User: How does a nanobody hold on to a mostly helical surface where acidic side chains lie right beside exposed hydrocarbon? The target is large ribosomal subunit protein uL22 from Desulfatibacillum aliphaticivorans.

Target sequence: MQVKATAKYMRVSPQKVRKVADAVKGKPVEAGLNVLQFMPQKSAAMIAKVIRSAVANAEVGGVDVDDLVIKGVIADQGPTLKRFRARAQGRGARILKRTSHITVVLEQ

Starting nanobody: QGQLVESGGGLVQPGGSLRLSCADAGSTFSISPLAWYRQAPGKERELVARIFPDGSTIYADFVKGRFTISRDNAKSTLYLQMNSLKPEDTAMYYCARLDIGRFSLRRYWGQGTRVTVSA

Structure prediction before any mutation:
């Protein structure tokens, strides 16, 4: 029995997501959330939010969330955002910002 | 801290009605998903009904419109109106609250109230 949630267009690179994802894979949801609480990376809070969304989906589906384990956290590359930033002498430079689609899979 | 106390159970004939109540002293009552579960002897605990903070509800298939979950946030009380009761509804009924924090997940349970439906 699997339940999942996806957050799209998160302002974080997939590689940064995957580093944090490894810390919670295979843990019960409560234990995984506790690990994320003490991690300093922005992706930790983002993954926690997606975990909460997956828990909410399980609740709507009538699944008991007490026994759920984090099967995986999947980072897919999203669009690369282009930013213009003004520099000295009035000229601009293009800045590239990578995004991710983060999927959390919970399993009973 | 998250004490939940069920009441309203009892013995009733088939076709009868009961209203279960669950008083919750917890501060998160109005913002948490709330549910009724039941457990018959020798069976696994199963969801009966759930109510969400936005007022939406879900019911197990076996309910088939016979039960209504509701809550009164002012009294911090969860209700289950059970109509058209059948012998197979005989079980311990538990209320539960799921607290979802930013980095925490905890379900709190009451001690249960017994419902017996027999001729």
């Amino acid at each position: 029995m699997q339940v999942k949630a996806t957050a799209k267009y998160m302002r974080v690179s997939p590689q940064k997501v995957r580093k944090v994802a490894d810390a919670v894979k295979g843990k019960p949801v409560e234990a995984g959330l506790n690990v994320l609480q003490f991690m300093p990376q922005k992706s930790a809070a983002m993954i926690a939010k997606v975990i909460r969304s997956a828990v909410a989906n399980a609740e709507v589906g009538g699944v008991d969330v007490d026994d759920l384990v984090i099967k995986g956290v999947i980072a897919d590359q999203g669009p690369t955002l282009k930013r213009f930033r003004a520099r000295a002498q009035g000229r601009g430079a293009r800045i590239l910002k990578r995004t991710s689609h983060i999927t959390v899979v919970l399993e009973q | 801290q998250g004490q939940l106390v069920e009441s309203g159970g009892g013995l009733v004939q088939p076709g009868g009605s009961l209203r279960l109540s669950c008083a919750d002293a917890g501060s998160t009552f109005s913002i948490s998903p709330l549910a009724w579960y039941r457990q018959a002897p020798g069976k696994e605990r199963e969801l009966v009904a759930r109510i969400f903070p936005d007022g939406s509800t879900i019911y197990a298939d076996f309910v088939k419109g016979r039960f209504t979950i509701s809550r009164d946030n002012a009294k911090s009380t969860l209700y289950l109106q059970m109509n058209s009761l059948k012998p197979e509804d005989t079980a311990m009924y538990y209320c539960a609250r799921l607290d979802i924090g930013r980095f925490s997940l905890r379900r709190y349970w009451g001690q249960g109230t017994r419902v017996t439906v027999s001729a």

Expert: It has to cover the nonpolar patches while leaving each charge with water or a partner. All structures and binding effects here are computer predictions, not measurements. Numbering runs sequentially along each chain, not by an antibody scheme.

At the start, the binder's CDR3 lies along the target's helices, while binder R50 and R107 form salt bridges with target E59.

User: What does F103G do in the binder's CDR3?

Expert: Predicted affinity falls sharply. F103 rests against target L36, Q37, A45 and A48, and with glycine the binder has no reliable placement. Removing the ring probably uncovers this largely nonpolar patch and may also loosen the loop.

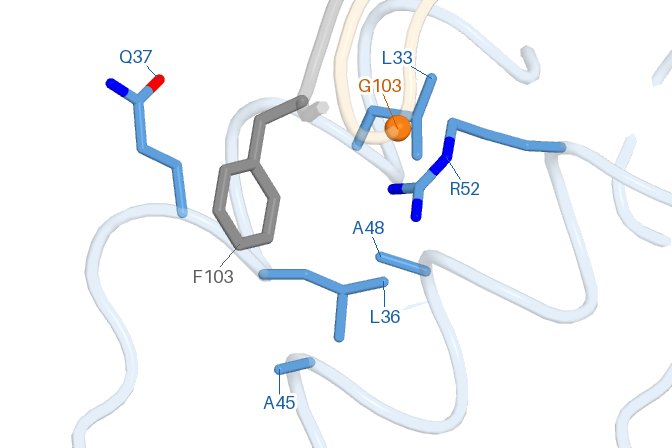
F103G is overlaid on the earlier pose, with the old side chain gray, the new residue orange and target residues, including L36, Q37, A45 and A48, blue. Dashes in these pictures mark polar contacts in a single prediction; the discussion ignores those that don't recur across predictions.

User: And lysine there, F103K?

Expert: Computed binding goes far down, and no dependable complex emerges. Lysine is long, but it likely suits the target's leucine and alanines poorly because it brings a charge and lacks a flat face.

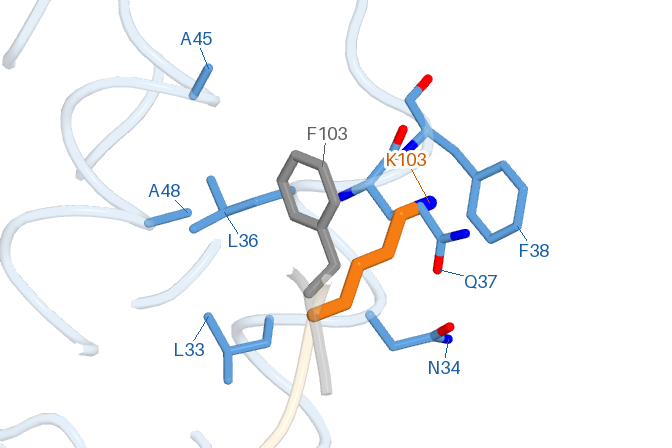
F103K is laid onto the earlier pose beside target L36, Q37, A45 and A48.

User: What about L105Y, further along CDR3?

Expert: The modelled interaction gets much weaker. Binder L105 sits against target V29, V55 and V65, whereas the tyrosine variant cannot be placed with confidence. A large ring with a hydroxyl may fit badly among these valines. The starting design remains the running best.

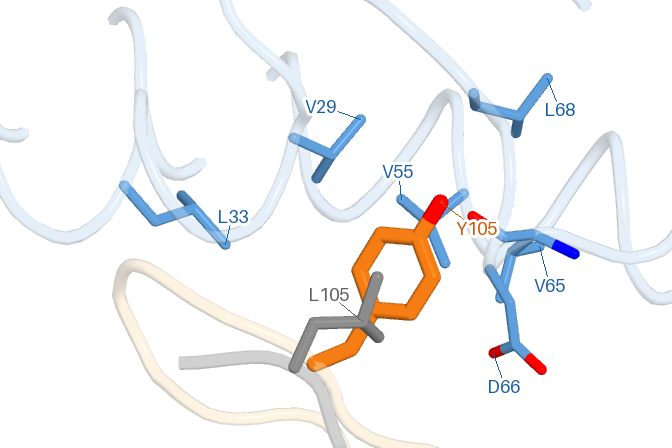
L105Y is superimposed on the earlier pose near target V29, V55 and V65.

User: How does D54N in CDR2 fare?

Expert: Predicted affinity rises, and D54N enters the running best. Neither residue keeps a steady contact with the target, so contacts do not explain the gain. Shedding a negative charge might help against an acidic site, but that is conjecture.

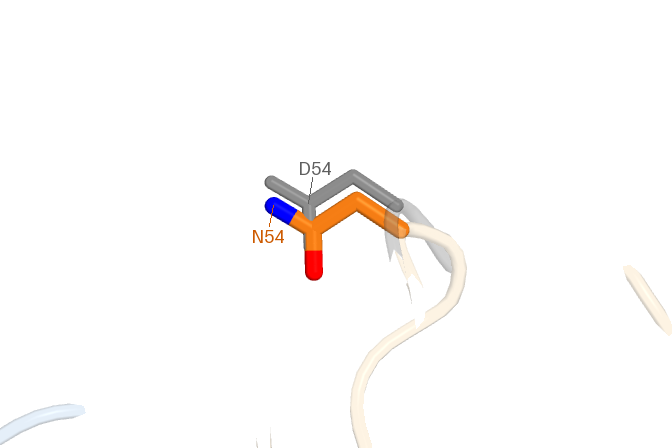
D54N is shown with no target residue near enough to draw.

User: What happens with I58K on that design?

Expert: Computed binding goes down steeply. Binder I58, in CDR2, only grazes target E59, V60 and G62, yet lysine leaves the pose uncertain. Such light contacts hardly explain the loss, though it suggests that a nearby acid does not guarantee a welcome for a positive charge.

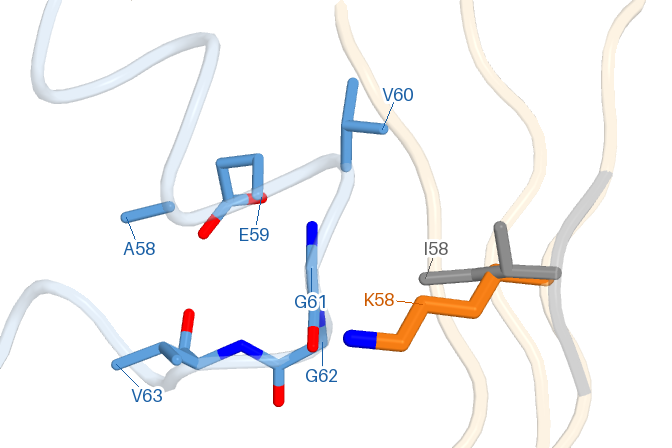
I58K is overlaid on the earlier pose near target E59, V60 and G62.

User: And F52Y, also in CDR2?

Expert: Predicted affinity falls a long way. F52 lies against target E59 and V60, and the variant has no trustworthy binding geometry. Tyrosine adds only a hydroxyl, which may crowd the interface or lose water without finding a partner.

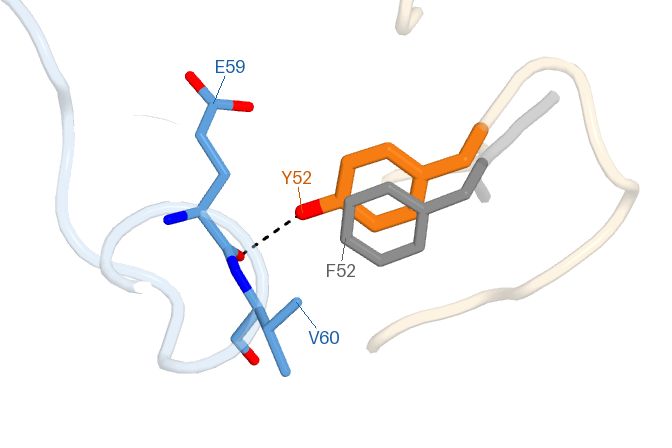
F52Y is shown beside target E59 and V60.

User: Back in CDR3, what does L105H give?

Expert: A far weaker modelled interaction. Leucine's fit against target V29, V55 and V65 gives way to an unresolved placement. Histidine's polar, rigid ring is probably a poor match for those aliphatic side chains.

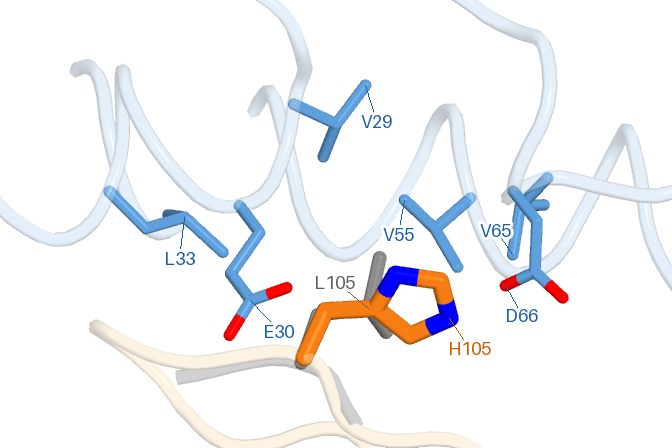
L105H is laid onto the earlier pose among target V29, V55 and V65.

User: How does the F52D trial turn out?

Expert: Computed binding goes down heavily, with no convincing pose. Aspartate removes the ring that covered target E59 and V60, and its charge plausibly repels E59. The running best still carries only D54N.

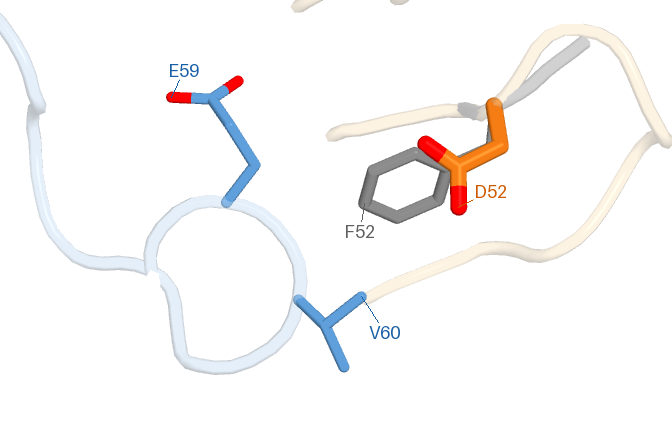
F52D is superimposed on the earlier pose next to target E59 and V60.

User: What about P33I in CDR1?

Expert: The modelled interaction gets stronger. Proline only brushes target E59, while isoleucine packs against it. Elsewhere, binder R50 gains a salt bridge with target D64, and binder I100 gains contact with target V55.

Glutamate has a hydrocarbon stem beneath its charge, and isoleucine may cover that stem better while letting neighbouring loops settle. The running best is now P33I/D54N.

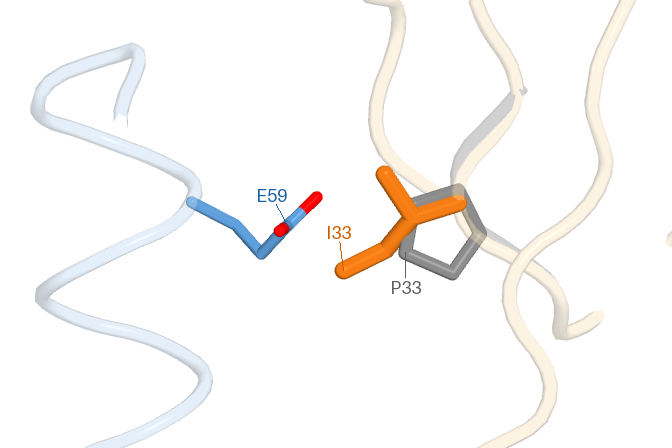
P33I is shown with target E59.

User: What follows from L105V?

Expert: Predicted affinity rises. Leucine touched target V29, V55 and V65; valine keeps V65 and otherwise meets E30 and L33. A compact nonpolar side chain may let CDR3 seat more comfortably against that helix. The running best becomes P33I/D54N/L105V.

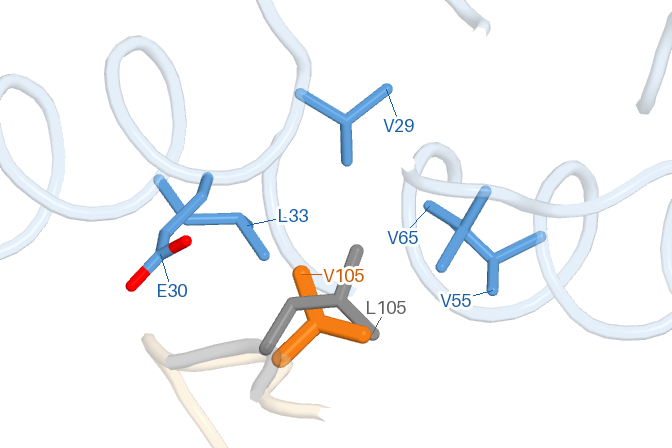
L105V is shown among target V29, E30, L33, V55 and V65.

User: And L98I, near the start of CDR3?

Expert: Computed binding goes sharply down. Binder L98 nestles against target E59 and V65, but with isoleucine no reliable arrangement appears. The two are isomers, so shape is the likely cause: branching next to the backbone may spoil the packing or the loop's conformation.

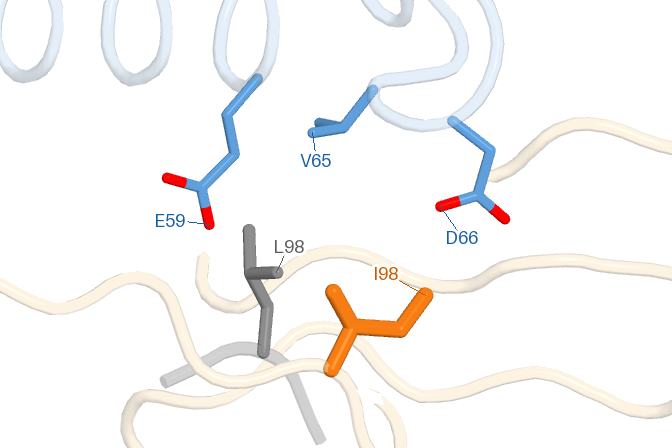
L98I is shown near target E59, V65 and D66.

User: What does F103L do?

Expert: The modelled interaction gets much weaker, and the binder's placement becomes doubtful. Leucine is nonpolar, but it presumably cannot span target L36, Q37, A45 and A48 as the flat ring does.

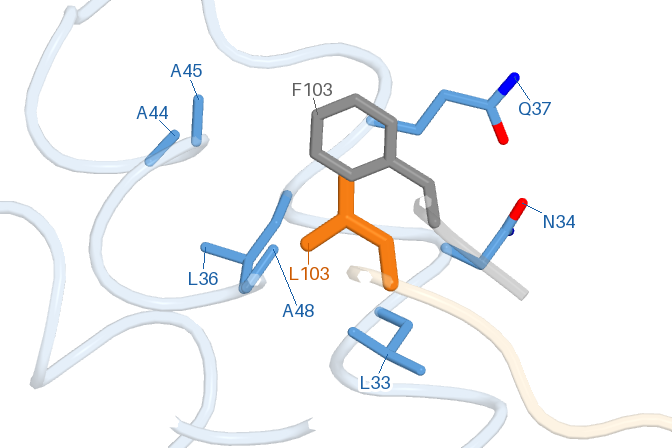
F103L is overlaid on the earlier pose by target L36, Q37, A45 and A48.

User: And F103I?

Expert: Predicted affinity falls steeply. Isoleucine retains target Q37 but loses L36, A45 and A48, and binder V105 loses its contact with target E30. Taken with glycine, lysine and leucine, this suggests that the patch favors the breadth of an aromatic ring over hydrophobicity alone.

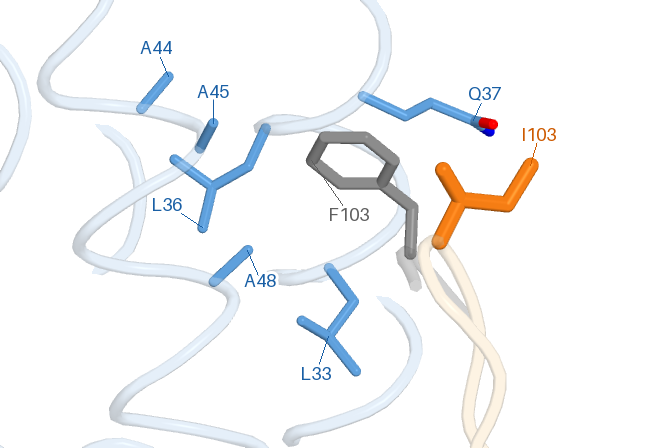
F103I is shown with target L36, Q37, A45 and A48.

User: How does V105Y compare with the running best?

Expert: Computed binding goes far down, so valine stays. Tyrosine keeps target L33 and V65 and trades E30 for V29 and V55. Meanwhile, binder I100 loses target R52, and binder F103 loses target A45. The ring seems to make its own contacts by displacing the rest of CDR3, a reading consistent with L105Y and L105H.

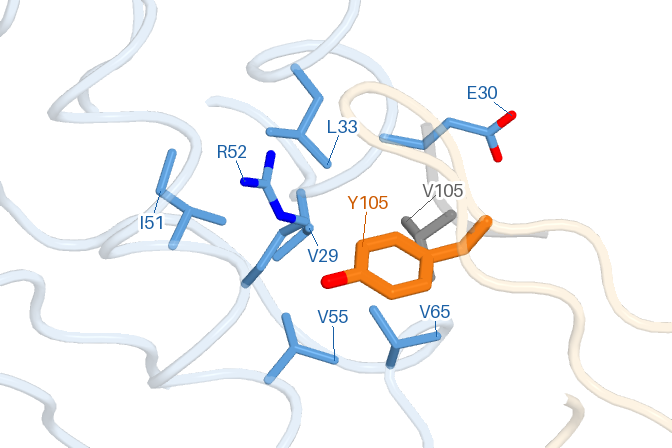
V105Y is shown among target V29, E30, L33, R52, V55 and V65.

User: What about S30A in CDR1?

Expert: Predicted affinity is essentially unchanged. Neither serine nor alanine makes lasting contact with the target. Binder V105 picks up target V29 without evident benefit, and the edit is not carried forward.

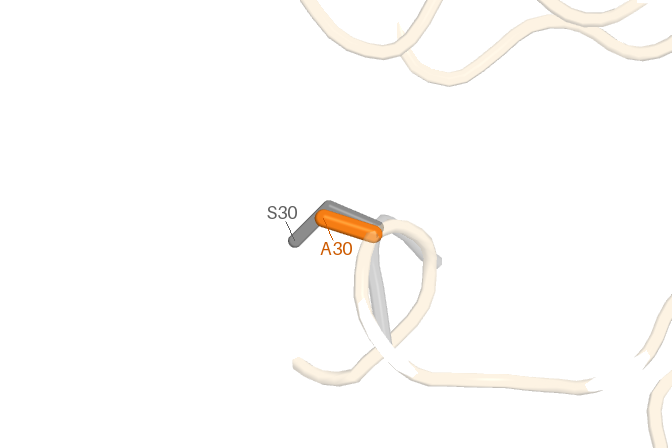
S30A is shown with no target residue within drawing range.

User: And G101S in CDR3?

Expert: The modelled interaction stays about the same. Glycine and serine both merely skim target R52, so the added side chain appears to have room but little to do. The running best keeps glycine.

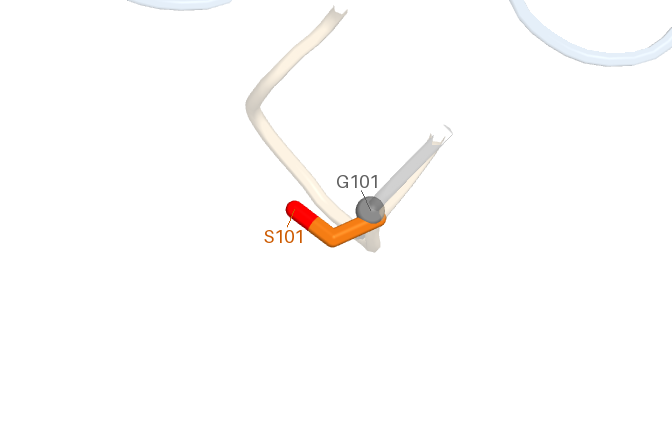
G101S is shown without target residues, none being close enough to draw.

User: Which design is best overall?

Expert: P33I/D54N/L105V, whose predicted affinity is far above that of the start. In its confidently modelled interface, target D64 forms salt bridges with binder R50 and R107 and a hydrogen bond with binder framework residue Y37.

Final sequence: QGQLVESGGGLVQPGGSLRLSCADAGSTFSISILAWYRQAPGKERELVARIFPNGSTIYADFVKGRFTISRDNAKSTLYLQMNSLKPEDTAMYYCARLDIGRFSVRRYWGQGTRVTVSA

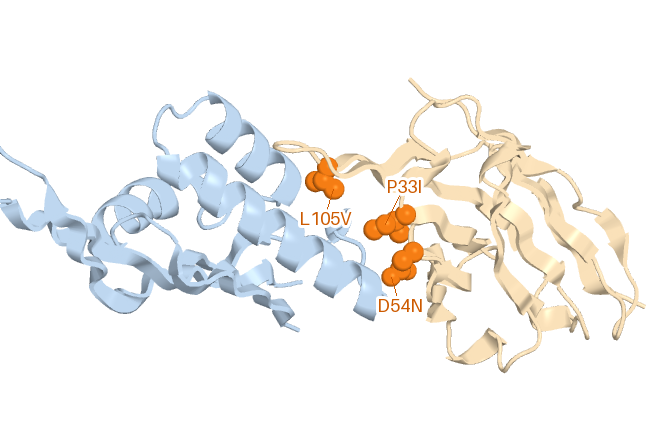
The whole final complex has the target in pale blue, the binder in pale orange and the P33I/D54N/L105V side chains as orange spheres.

User: So what does this target want from a binder?

Expert: The predictions favor closely fitted nonpolar side chains, with arginines alongside to pair with the acids. In CDR3, that means phenylalanine at 103 across target L36, Q37, A45 and A48, compact valine at 105 against target E30, L33 and V65, and leucine at 98 against target E59 and V65. From the other loops, binder I33 and F52 pack around target E59.

Binder R50 and R107 pair with target E59 and D64, and R107 also reaches target D66. Binder I100 and the backbone of R102 hold target R52, while framework Y37 and L47 meet target D64 and G62, respectively. These binder positions go unedited, so their importance is inferred from contacts alone.

The predictions also prefer asparagine to aspartate at binder 54, for unclear reasons. They argue against losing the ring at 103, placing tyrosine or histidine at 105, adding a hydroxyl or an acid at 52, putting lysine at 58, and even swapping leucine for isoleucine at 98.